Reading an antibody interface on ribosomal protein bS20

On a helix crowded with arginines and lysines, one glutamate stands out, because an antibody can approach it from both chains. The helix belongs to bS20, a protein of the bacterial small ribosomal subunit, and the binder is an antibody Fv, a heavy-chain and a light-chain variable domain. Nothing here has been tested at the bench: the structures and the effects of every substitution are computed.

Target, bS20: MANIKTAKKMILVHERRRKRNVSVKTRIKNVFKAAIATLEKENSAEVRAQSLSAASSTIDKAVAKGIVHKNKAARRKSRLARKINAANAQA
Starting design, heavy chain then light chain: VH: QVQLVQSGAEVKKPGASVKVSCKASGFTFTNYNIHWVRQAPGQRLEWMGWINPSNGNTIYDAKFQGRVTITRDTSASTAYMELSSLRSEDTAVYYCARSYWGFSIFGVWGQGTLVTVSS VL: DIVMTQSPDSLAVSLGERATINCKSSQSILDSDLDLEALAWYQQKPGQPPKLLIYWVDSRRSGVPDRFSGSGSGTDFTLTISSLQAEDVAVYYCKQYHSLPTFGGGTKVEIK

The predicted pose of the binder on its target:
């Protein structure tokens, strides 16, 4: 049976891990939103491609850390890439 | 400068039609959907439909299906909205708006066109 | 259709004080592929077209002052003006764009 000190330590570890995961998920949302923002006005294909690359890299790192499931990340990247690539093709 | 400039105010009798123009400048007209949104005096904004200027495809809200026709002239960079069989409750300011690519987020708006329907 | 319900219909706030506007959707507006709620806020002053303030719940458009902030999730969303200025007197509308776009009924913000 875990003593009080061991139980308190595990509570602190879980809270630090939870805060890290929230911070990473917020960063992912922000880079996705930034990439979508390039769709408001005409931007160079390079600017849009750079924003897509940043969003993809950020979510891929989160998958590697076990914070985001790989299938969810793949679906999100694919939808974002379709939007960016369609806009670049019309430019 | 990115902008949408609409045609001037109209006064119509019931049963008539009105055609409002929306001329785009400062961006590639065929790359963005053009939406039409109206606002009756003191009322909320009401989405009417959109057009894809590259192919002319349209989607209309069910409320206006059969009375609204949205068209475009790509050589003039101009979208049009025609509303037929006008009634007094069609009195409103009619706006055109450009959305973000792939999302109905309205970042650029025309100045609005007042259409008054009275006997 | 997704019904957007705003509250209050109007509010009066003293200069420099906080204004809080609520918006509720009749169903989920989550884009599950992007994991983002499709919610925007517009400001409309008399005789003017609406102006986009915020999209995706909390993303301020470039040029919008940082006293404007958005929050919420699920079906409940909030626009906050942290320190009301005279030029903020307007009607504010939420709008969903998850499906065919629908606007809220508006909230008129006045100086007390």
């Amino acid at each position: 049976m875990a003593n009080i000190k061991t139980a308190k330590k595990m509570i602190l570890v879980h809270e630090r891990r939870r805060k890290r995961n929230v911070s990473v998920k917020t960063r992912i949302k922000n880079v996705f939103k930034a990439a979508i923002a390039t769709l408001e006005k005409e931007n160079s294909a390079e600017v849009r491609a750079q924003s897509l690359s940043a969003a993809s890299s950020t979510i891929d790192k989160a998958v590697a850390k076990g914070i985001v499931h790989k299938n969810k990340a793949a679906r999100r990247k694919s939808r974002l890439a379709r939007k960016i690539n369609a806009a670049n093709a019309q430019a | 400068q990115v902008q949408l400039v609409q045609s001037g105010a109209e006064v119509k009798k019931p049963g008539a039609s009105v055609k409002v123009s929306c001329k785009a400048s400062g961006f590639t007209f065929t790359n963005y959907n053009i939406h039409w949104v109206r606002q009756a005096p003191g009322q909320r904004l009401e989405w009417m439909g959109w057009i894809n200027p590259s192919n002319g495809n349209t989607i209309y809200d069910a409320k206006f299906q059969g009375r609204v026709t949205i068209t475009r002239d790509t050589s003039a960079s101009t979208a049009y909205m025609e509303l037929s069989s006008l009634r007094s409750e069609d009195t409103a300011v009619y706006y055109c708006a450009r959305s973000y690519w792939g999302f109905s987020i309205f970042g650029v708006w025309g100045q609005g066109t007042l259409v008054t329907v009275s006997s | 259709d997704i019904v957007m319900t705003q509250s209050p219909d109007s509010l009066a706030v003293s200069l420099g004080e906080r204004a809080t506007i609520n918006c509720k959707s009749s169903q989920s507006i989550l884009d599950s592929d992007l994991d983002l709620e499709a919610l925007a806020w517009y400001q409309q002053k008399p005789g003017q077209p609406p102006k986009l303030l915020i999209y995706w719940v909390d993303s301020r458009r470039s040029g919008v002052p940082d006293r404007f902030s958005g929050s919420g999730s699920g079906t409940d969303f909030t626009l906050t003006i942290s320190s009301l200025q005279a030029e903020d007197v307007a009607v504010y509308y939420c709008k969903q764009y998850h499906s065919l776009p629908t606007f809220g009924g508006g909230t008129k913000v006045e100086i007390k």

Numbering runs sequentially along each chain. The glutamate is E40 on the target, with L39 beside it, E42 close by, and a basic stretch including K72, R75, R76, R79 and K83 on neighboring helical surface. In the starting model, heavy-chain Y100 and light-chain R61 both reach E40, while light-chain aspartates face the basic stretch. Each mutant below is compared with the best design so far.

1. Heavy-chain Y100 sits in the third heavy-chain loop. What happens with Y100D, which trades a large aromatic ring for a small, negatively charged side chain? Result: the mutant is predicted to bind far worse, and the starting design stays the best so far. Y100 hydrogen-bonds to target E40 and packs against it. With D100 the model finds no placement it can trust, so there are no new contacts to read. A likely reason is that an acid is poorly suited to a spot beside another acid.

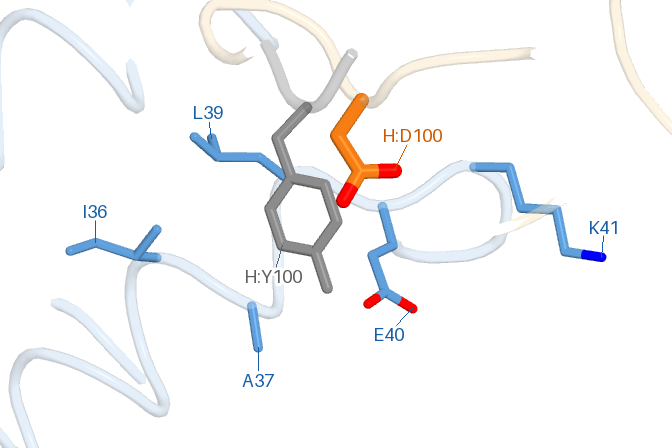
Heavy-chain Y100D near target residues L39 and E40, with the old side chain in gray, the new one in orange and the target in blue. Each close-up shows one of several predicted models, with close polar atoms joined by dashes; a bond that most other predictions lack is treated as absent in the text.

2. Two acids in the first light-chain loop change together: D31N+D35F. Can an amide and an aromatic ring stand in for two negative charges? Result: computed binding goes down by a large margin, and the design is not adopted. D31 forms a salt bridge with target R79, and D35 forms one with R76 while also packing on it. The mutant again has no reliable modelled pose. Losing negative charge opposite arginines may be to blame, but the pair cannot say which substitution matters more.

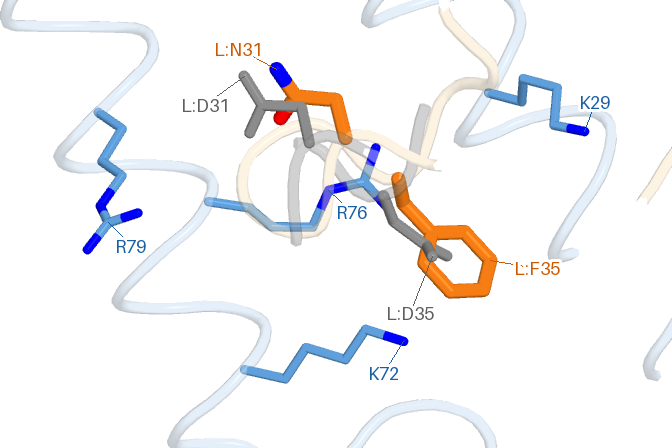
Light-chain D31N and D35F near target residues R76 and R79.

3. Heavy-chain N31 is in the first heavy-chain loop. Does N31K, a longer side chain with a positive charge, help or hurt on a target this basic? Result: the mutant outperforms the best design so far in silico, and K31 is carried forward. N31 makes only marginal contact with target E42, Q90 and A91. K31 packs against all three and forms a salt bridge with E42. The probable benefit is local: whatever the charge of the wider surface, this lysine meets an acid.

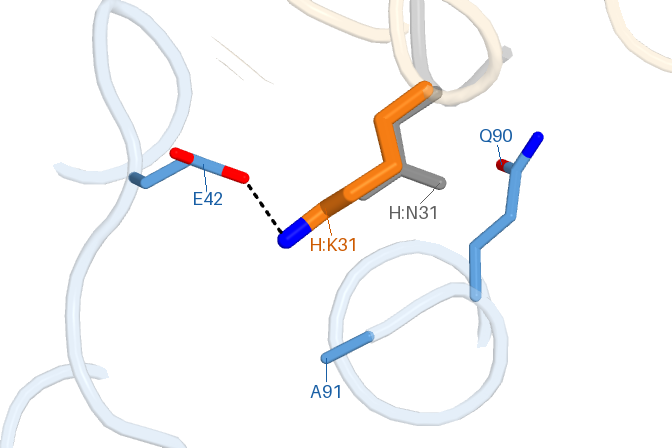
Heavy-chain N31K near target residues E42, Q90 and A91.

4. Back to heavy-chain position 100, now with K31 in place. Y100F keeps the ring and removes only the hydroxyl; is that a loss? Result: the modelled interaction gets stronger, and F100 joins K31 in the best design so far. The hydrogen bond to target E40 disappears, yet F100 still packs on E40 and now on L39 too. Elsewhere, the heavy-chain T30 side chain gains a hydrogen bond to the backbone of A91, while light-chain D33 loses its salt bridge with R79. One reading is that a purely nonpolar ring suits the leucine better.

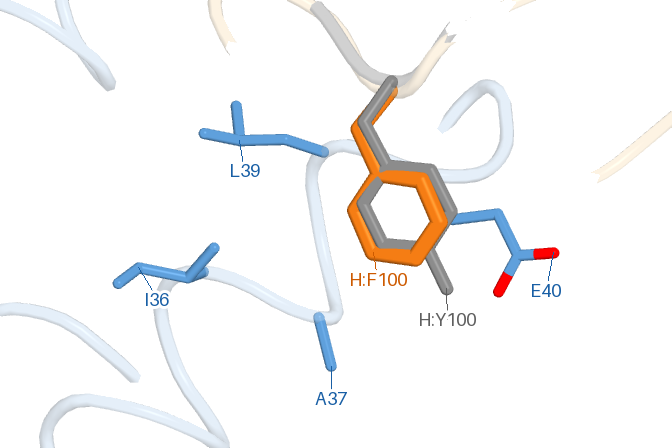
Heavy-chain Y100F near target residues L39 and E40.

5. Light-chain D33 lies in the first light-chain loop. Would D33E, the same charge on a longer arm, reach the arginines better? Result: computed binding is about level, so D33 stays. D33 packs on target R79; E33 does the same and adds salt bridges with R79 and R82. On paper that looks like a gain, and the contacts do not explain why it brings no clear advantage.

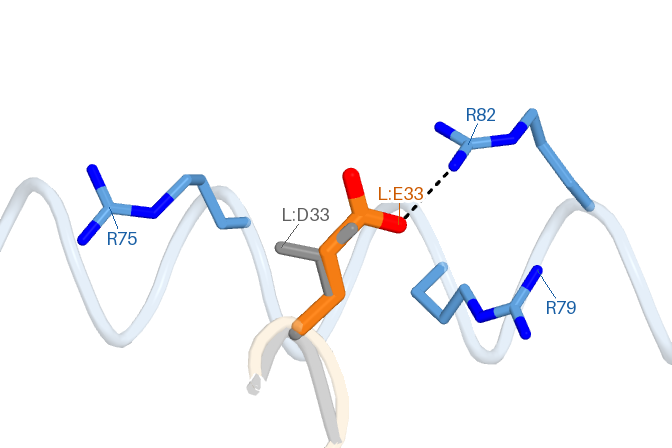
Light-chain D33E near target residues R75, R79 and R82.

6. Heavy-chain Y32 shares the first heavy-chain loop with K31. Can Y32I, greasy but without a ring or hydroxyl, do its job? Result: the mutant underperforms in silico, and Y32 is kept. The tyrosine side chain hydrogen-bonds to the backbone of target K41 and E42 and packs on E42. I32 makes only slight contact with E40. Heavy-chain S54 picks up a hydrogen bond to Q90, but the T28 backbone loses its bond to E42. Isoleucine cannot hydrogen-bond through its side chain, which plausibly accounts for much of the drop.

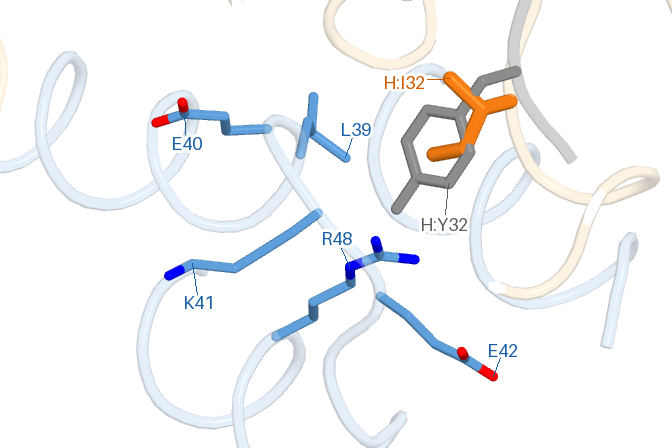
Heavy-chain Y32I near target residues E40, K41 and E42.

7. Heavy-chain G102, in the third heavy-chain loop, has no side chain at all. What does G102S, a small polar addition, do? Result: there is no clear change in predicted binding, and the glycine remains. The backbone hydrogen bond to target K83 survives, and S102 also packs on K83. Against that, heavy-chain T30 loses its hydrogen bonds to Q90 and A91, and W101 no longer packs on K83. Gains and losses may simply offset each other.

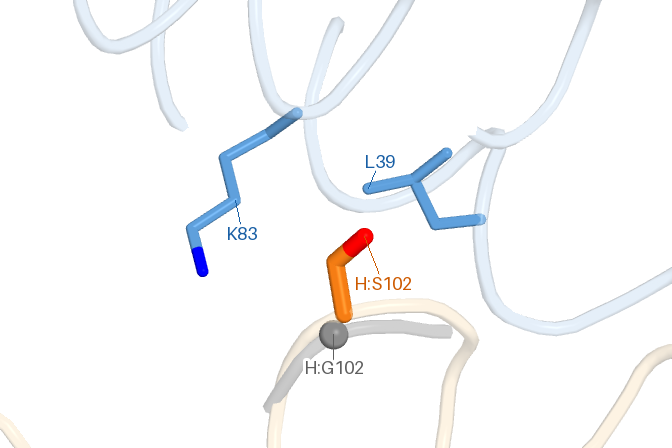
Heavy-chain G102S near target residues L39 and K83.

8. Light-chain R61 is in the second light-chain loop. Does R61N, shorter and uncharged, still serve? Result: the mutant is predicted to bind far worse, so R61 stays. R61 holds a salt bridge with target E40, whereas N61 hardly reaches that glutamate. Heavy-chain F100 and F103 also stop packing on L39, although light-chain D33 regains a salt bridge with R79. The simplest inference is that E40 needs a positive partner here, and asparagine has no charge to offer.

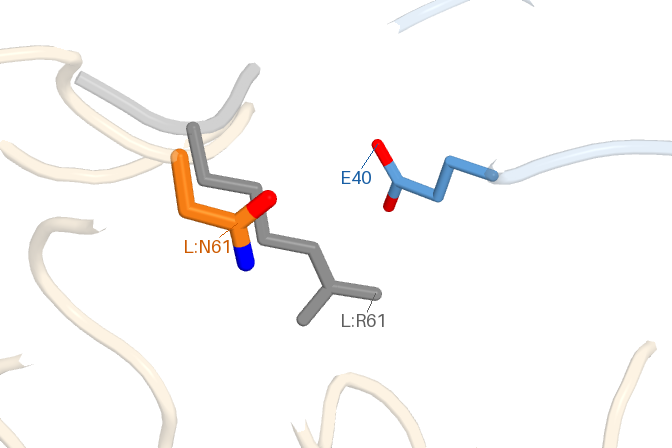
Light-chain R61N near target residue E40.

9. Two tryptophans go at once, one in each chain: heavy-chain W101R, in the third loop, plus light-chain W56L, in the second. Can an interface afford to lose both? Result: the pair outperforms the best design so far in silico, and both substitutions are carried forward. W101 packs broadly on target L39, K83, A86, A87 and Q90. R101 packs only on L39 and A87, but its side chain hydrogen-bonds to the backbone of A87 and Q90, despite sitting near the like-charged R48. L56 still packs on K33 and I36, and its backbone gains a hydrogen bond to K33. Heavy-chain N33 and N52 now bond to Q90 as well. Added polar contacts may outweigh the lost packing, but the credit cannot be divided between the two.

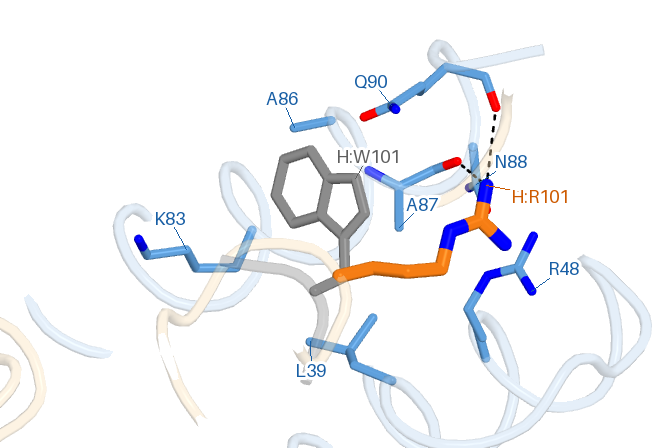
Heavy-chain W101R near target residues L39, R48, A87 and Q90.

10. G102S returns, now beside R101. Does the same substitution behave as it did before? Result: no; computed binding goes down sharply, and G102 stays. S102 keeps the backbone bond to target K83, and its side chain adds another to the K83 backbone. Yet heavy-chain T28 loses its side-chain bond to E42, T30 its backbone bond to Q90, and Y32 its bond to the backbone of E40. The added side chain may disturb the neighboring loop contacts, though the contacts do not show why this background is so much less tolerant.

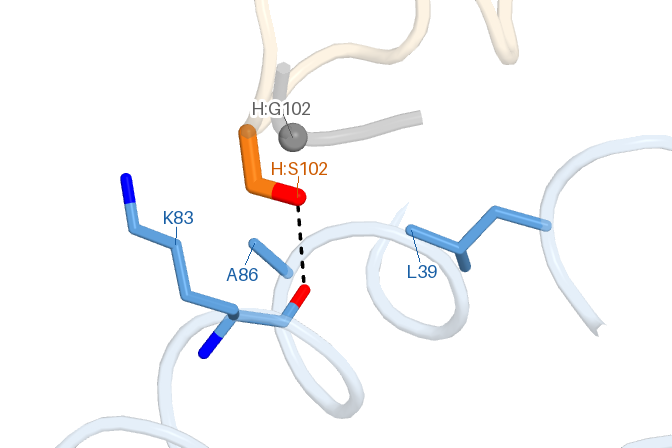
Heavy-chain G102S, with R101 as its neighbor, near target residues L39, K83 and A86.

11. What if G102S comes with light-chain E37F, which puts a ring in place of an acid in the first light-chain loop? Result: the double mutant underperforms by a wide margin in silico and is set aside. Neither E37 nor F37 makes a steady contact with the target. Heavy-chain T28 and T30 again lose hydrogen bonds to E42, Q90 and A91. G102S alone already brings a large drop in this background, so E37F clearly offers no rescue; its own effect stays unknown.

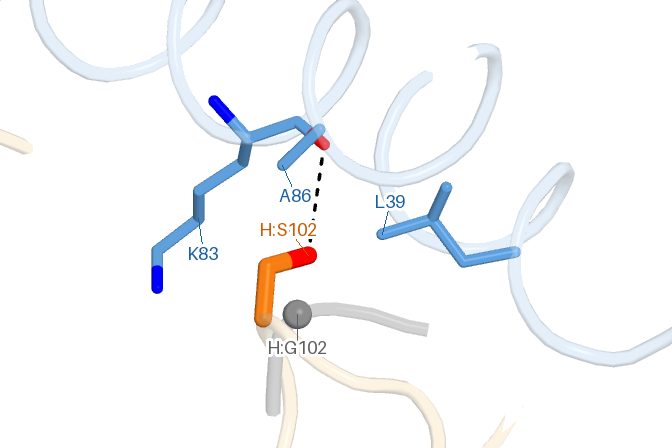
Heavy-chain G102S, from the mutant that also carries light-chain E37F, near target residues L39, K83 and A86.

12. Pair G102S instead with light-chain D35A, which trims an acid down to a methyl group. Is the outcome any different? Result: the modelled interaction again gets much weaker, and neither substitution is kept. D35 forms salt bridges with target K72 and R76 and packs on both; A35 only packs on R76. The heavy-chain T28 and T30 bonds to E42 and Q90 go missing too. The serine may account for most of this, but the pair alone cannot settle what the alanine contributes.

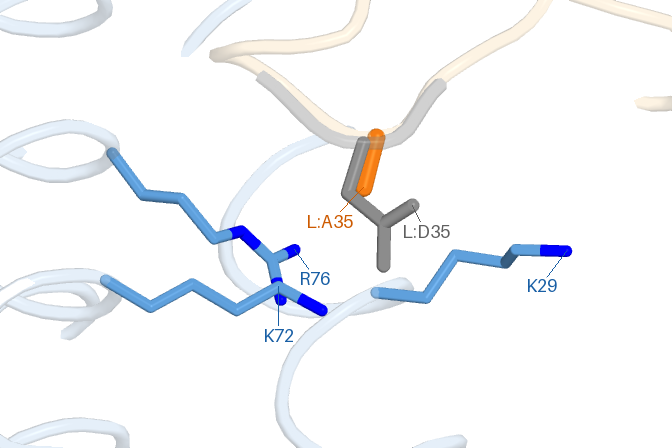
Light-chain D35A, from the mutant that also carries heavy-chain G102S, near target residues K72 and R76.

13. Heavy-chain T28 opens the first heavy-chain loop. What does T28E, longer and negatively charged, do there? Result: predicted binding is far worse, and T28 remains. T28 hydrogen-bonds to target E42 through both backbone and side chain. E28 makes only faint contact with E42, and the K31 salt bridge to that same residue is lost, along with T30's bonds to Q90 and A91. Repulsion between two glutamates is the likely cause.

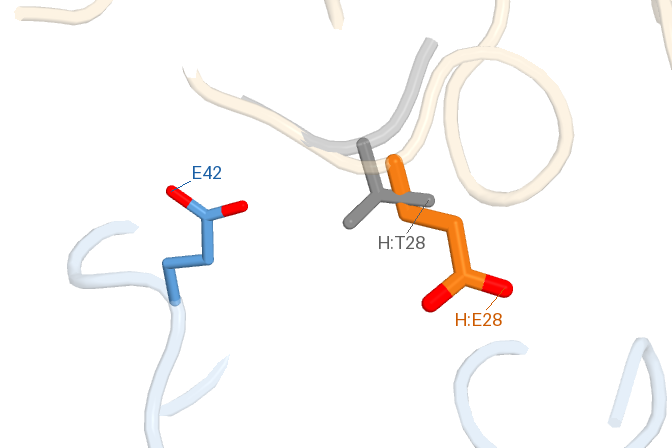
Heavy-chain T28E near target residue E42.

14. Now D35A stands alone, with G102 intact. How much does that light-chain acid matter by itself? Result: computed binding hardly moves, and D35 stays in the best design so far. The salt bridges to target K72 and R76 vanish and only packing on R76 remains, so the contacts alone would suggest a larger cost. Perhaps the other acids nearby supply enough negative charge.

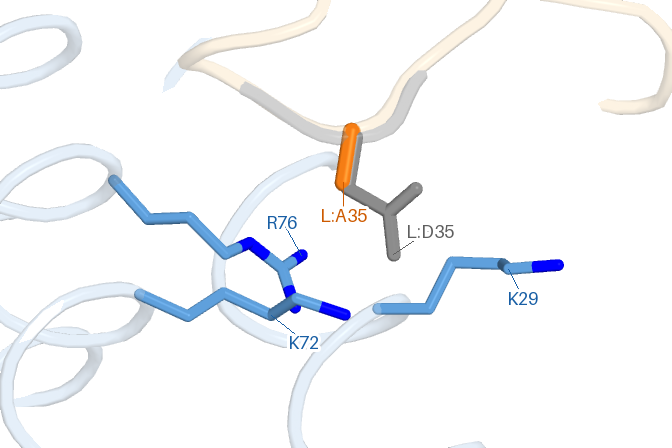
Light-chain D35A, as a single substitution, near target residues K72 and R76.

15. Does light-chain D33E fare differently now that R101 and L56 are present? Result: the mutant is predicted to bind about as well as its parent, so D33 is retained. D33 forms a salt bridge with target R75, shares a backbone-to-backbone hydrogen bond with R76 and packs on R79. E33 keeps the packing and exchanges the rest for a salt bridge with R82. One arginine partner seems to replace another, which fits the even result.

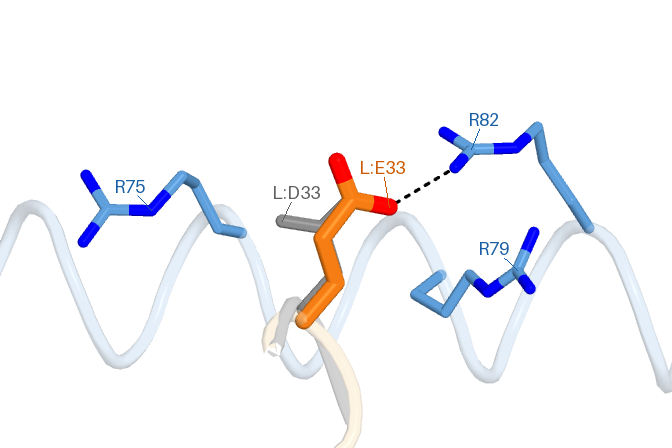
Light-chain D33E, in the design carrying R101 and L56, near target residues R75, R79 and R82.

The best design overall therefore carries heavy-chain N31K, Y100F and W101R plus light-chain W56L, and it is predicted to bind far better than the starting design.

Final design, heavy chain then light chain: VH: QVQLVQSGAEVKKPGASVKVSCKASGFTFTKYNIHWVRQAPGQRLEWMGWINPSNGNTIYDAKFQGRVTITRDTSASTAYMELSSLRSEDTAVYYCARSFRGFSIFGVWGQGTLVTVSS VL: DIVMTQSPDSLAVSLGERATINCKSSQSILDSDLDLEALAWYQQKPGQPPKLLIYLVDSRRSGVPDRFSGSGSGTDFTLTISSLQAEDVAVYYCKQYHSLPTFGGGTKVEIK

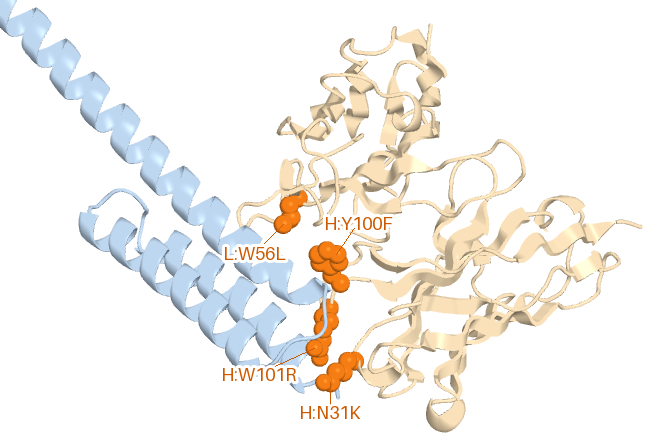
The whole final complex, with the target in pale blue, the binder in pale orange and the substituted side chains as orange spheres.

What does this target want from a binder? The predictions favor matching each acid on bS20 with a suitable partner. For E40, that means an arginine at light-chain 61 and an aromatic ring at heavy-chain 100, where phenylalanine is preferred to tyrosine and aspartate does badly. For E42, it means a lysine at heavy-chain 31, with threonine kept at 28 and tyrosine at 32; a glutamate at 28 is to be avoided. Facing the basic stretch, the first light-chain loop should stay acidic overall. Position 33 accepts aspartate or glutamate equally, and position 35 tolerates alanine, while the failure of D31N+D35F leaves the roles of its two parts open. Arginine at heavy-chain 101 and leucine at light-chain 56 are favored as a pair, with their separate merits unknown. Glycine at heavy-chain 102 is best left alone, since serine is neutral in one background and costly in the next. That last case carries a general lesson: a substitution is judged in its surroundings, and a new contact does not by itself promise stronger predicted binding.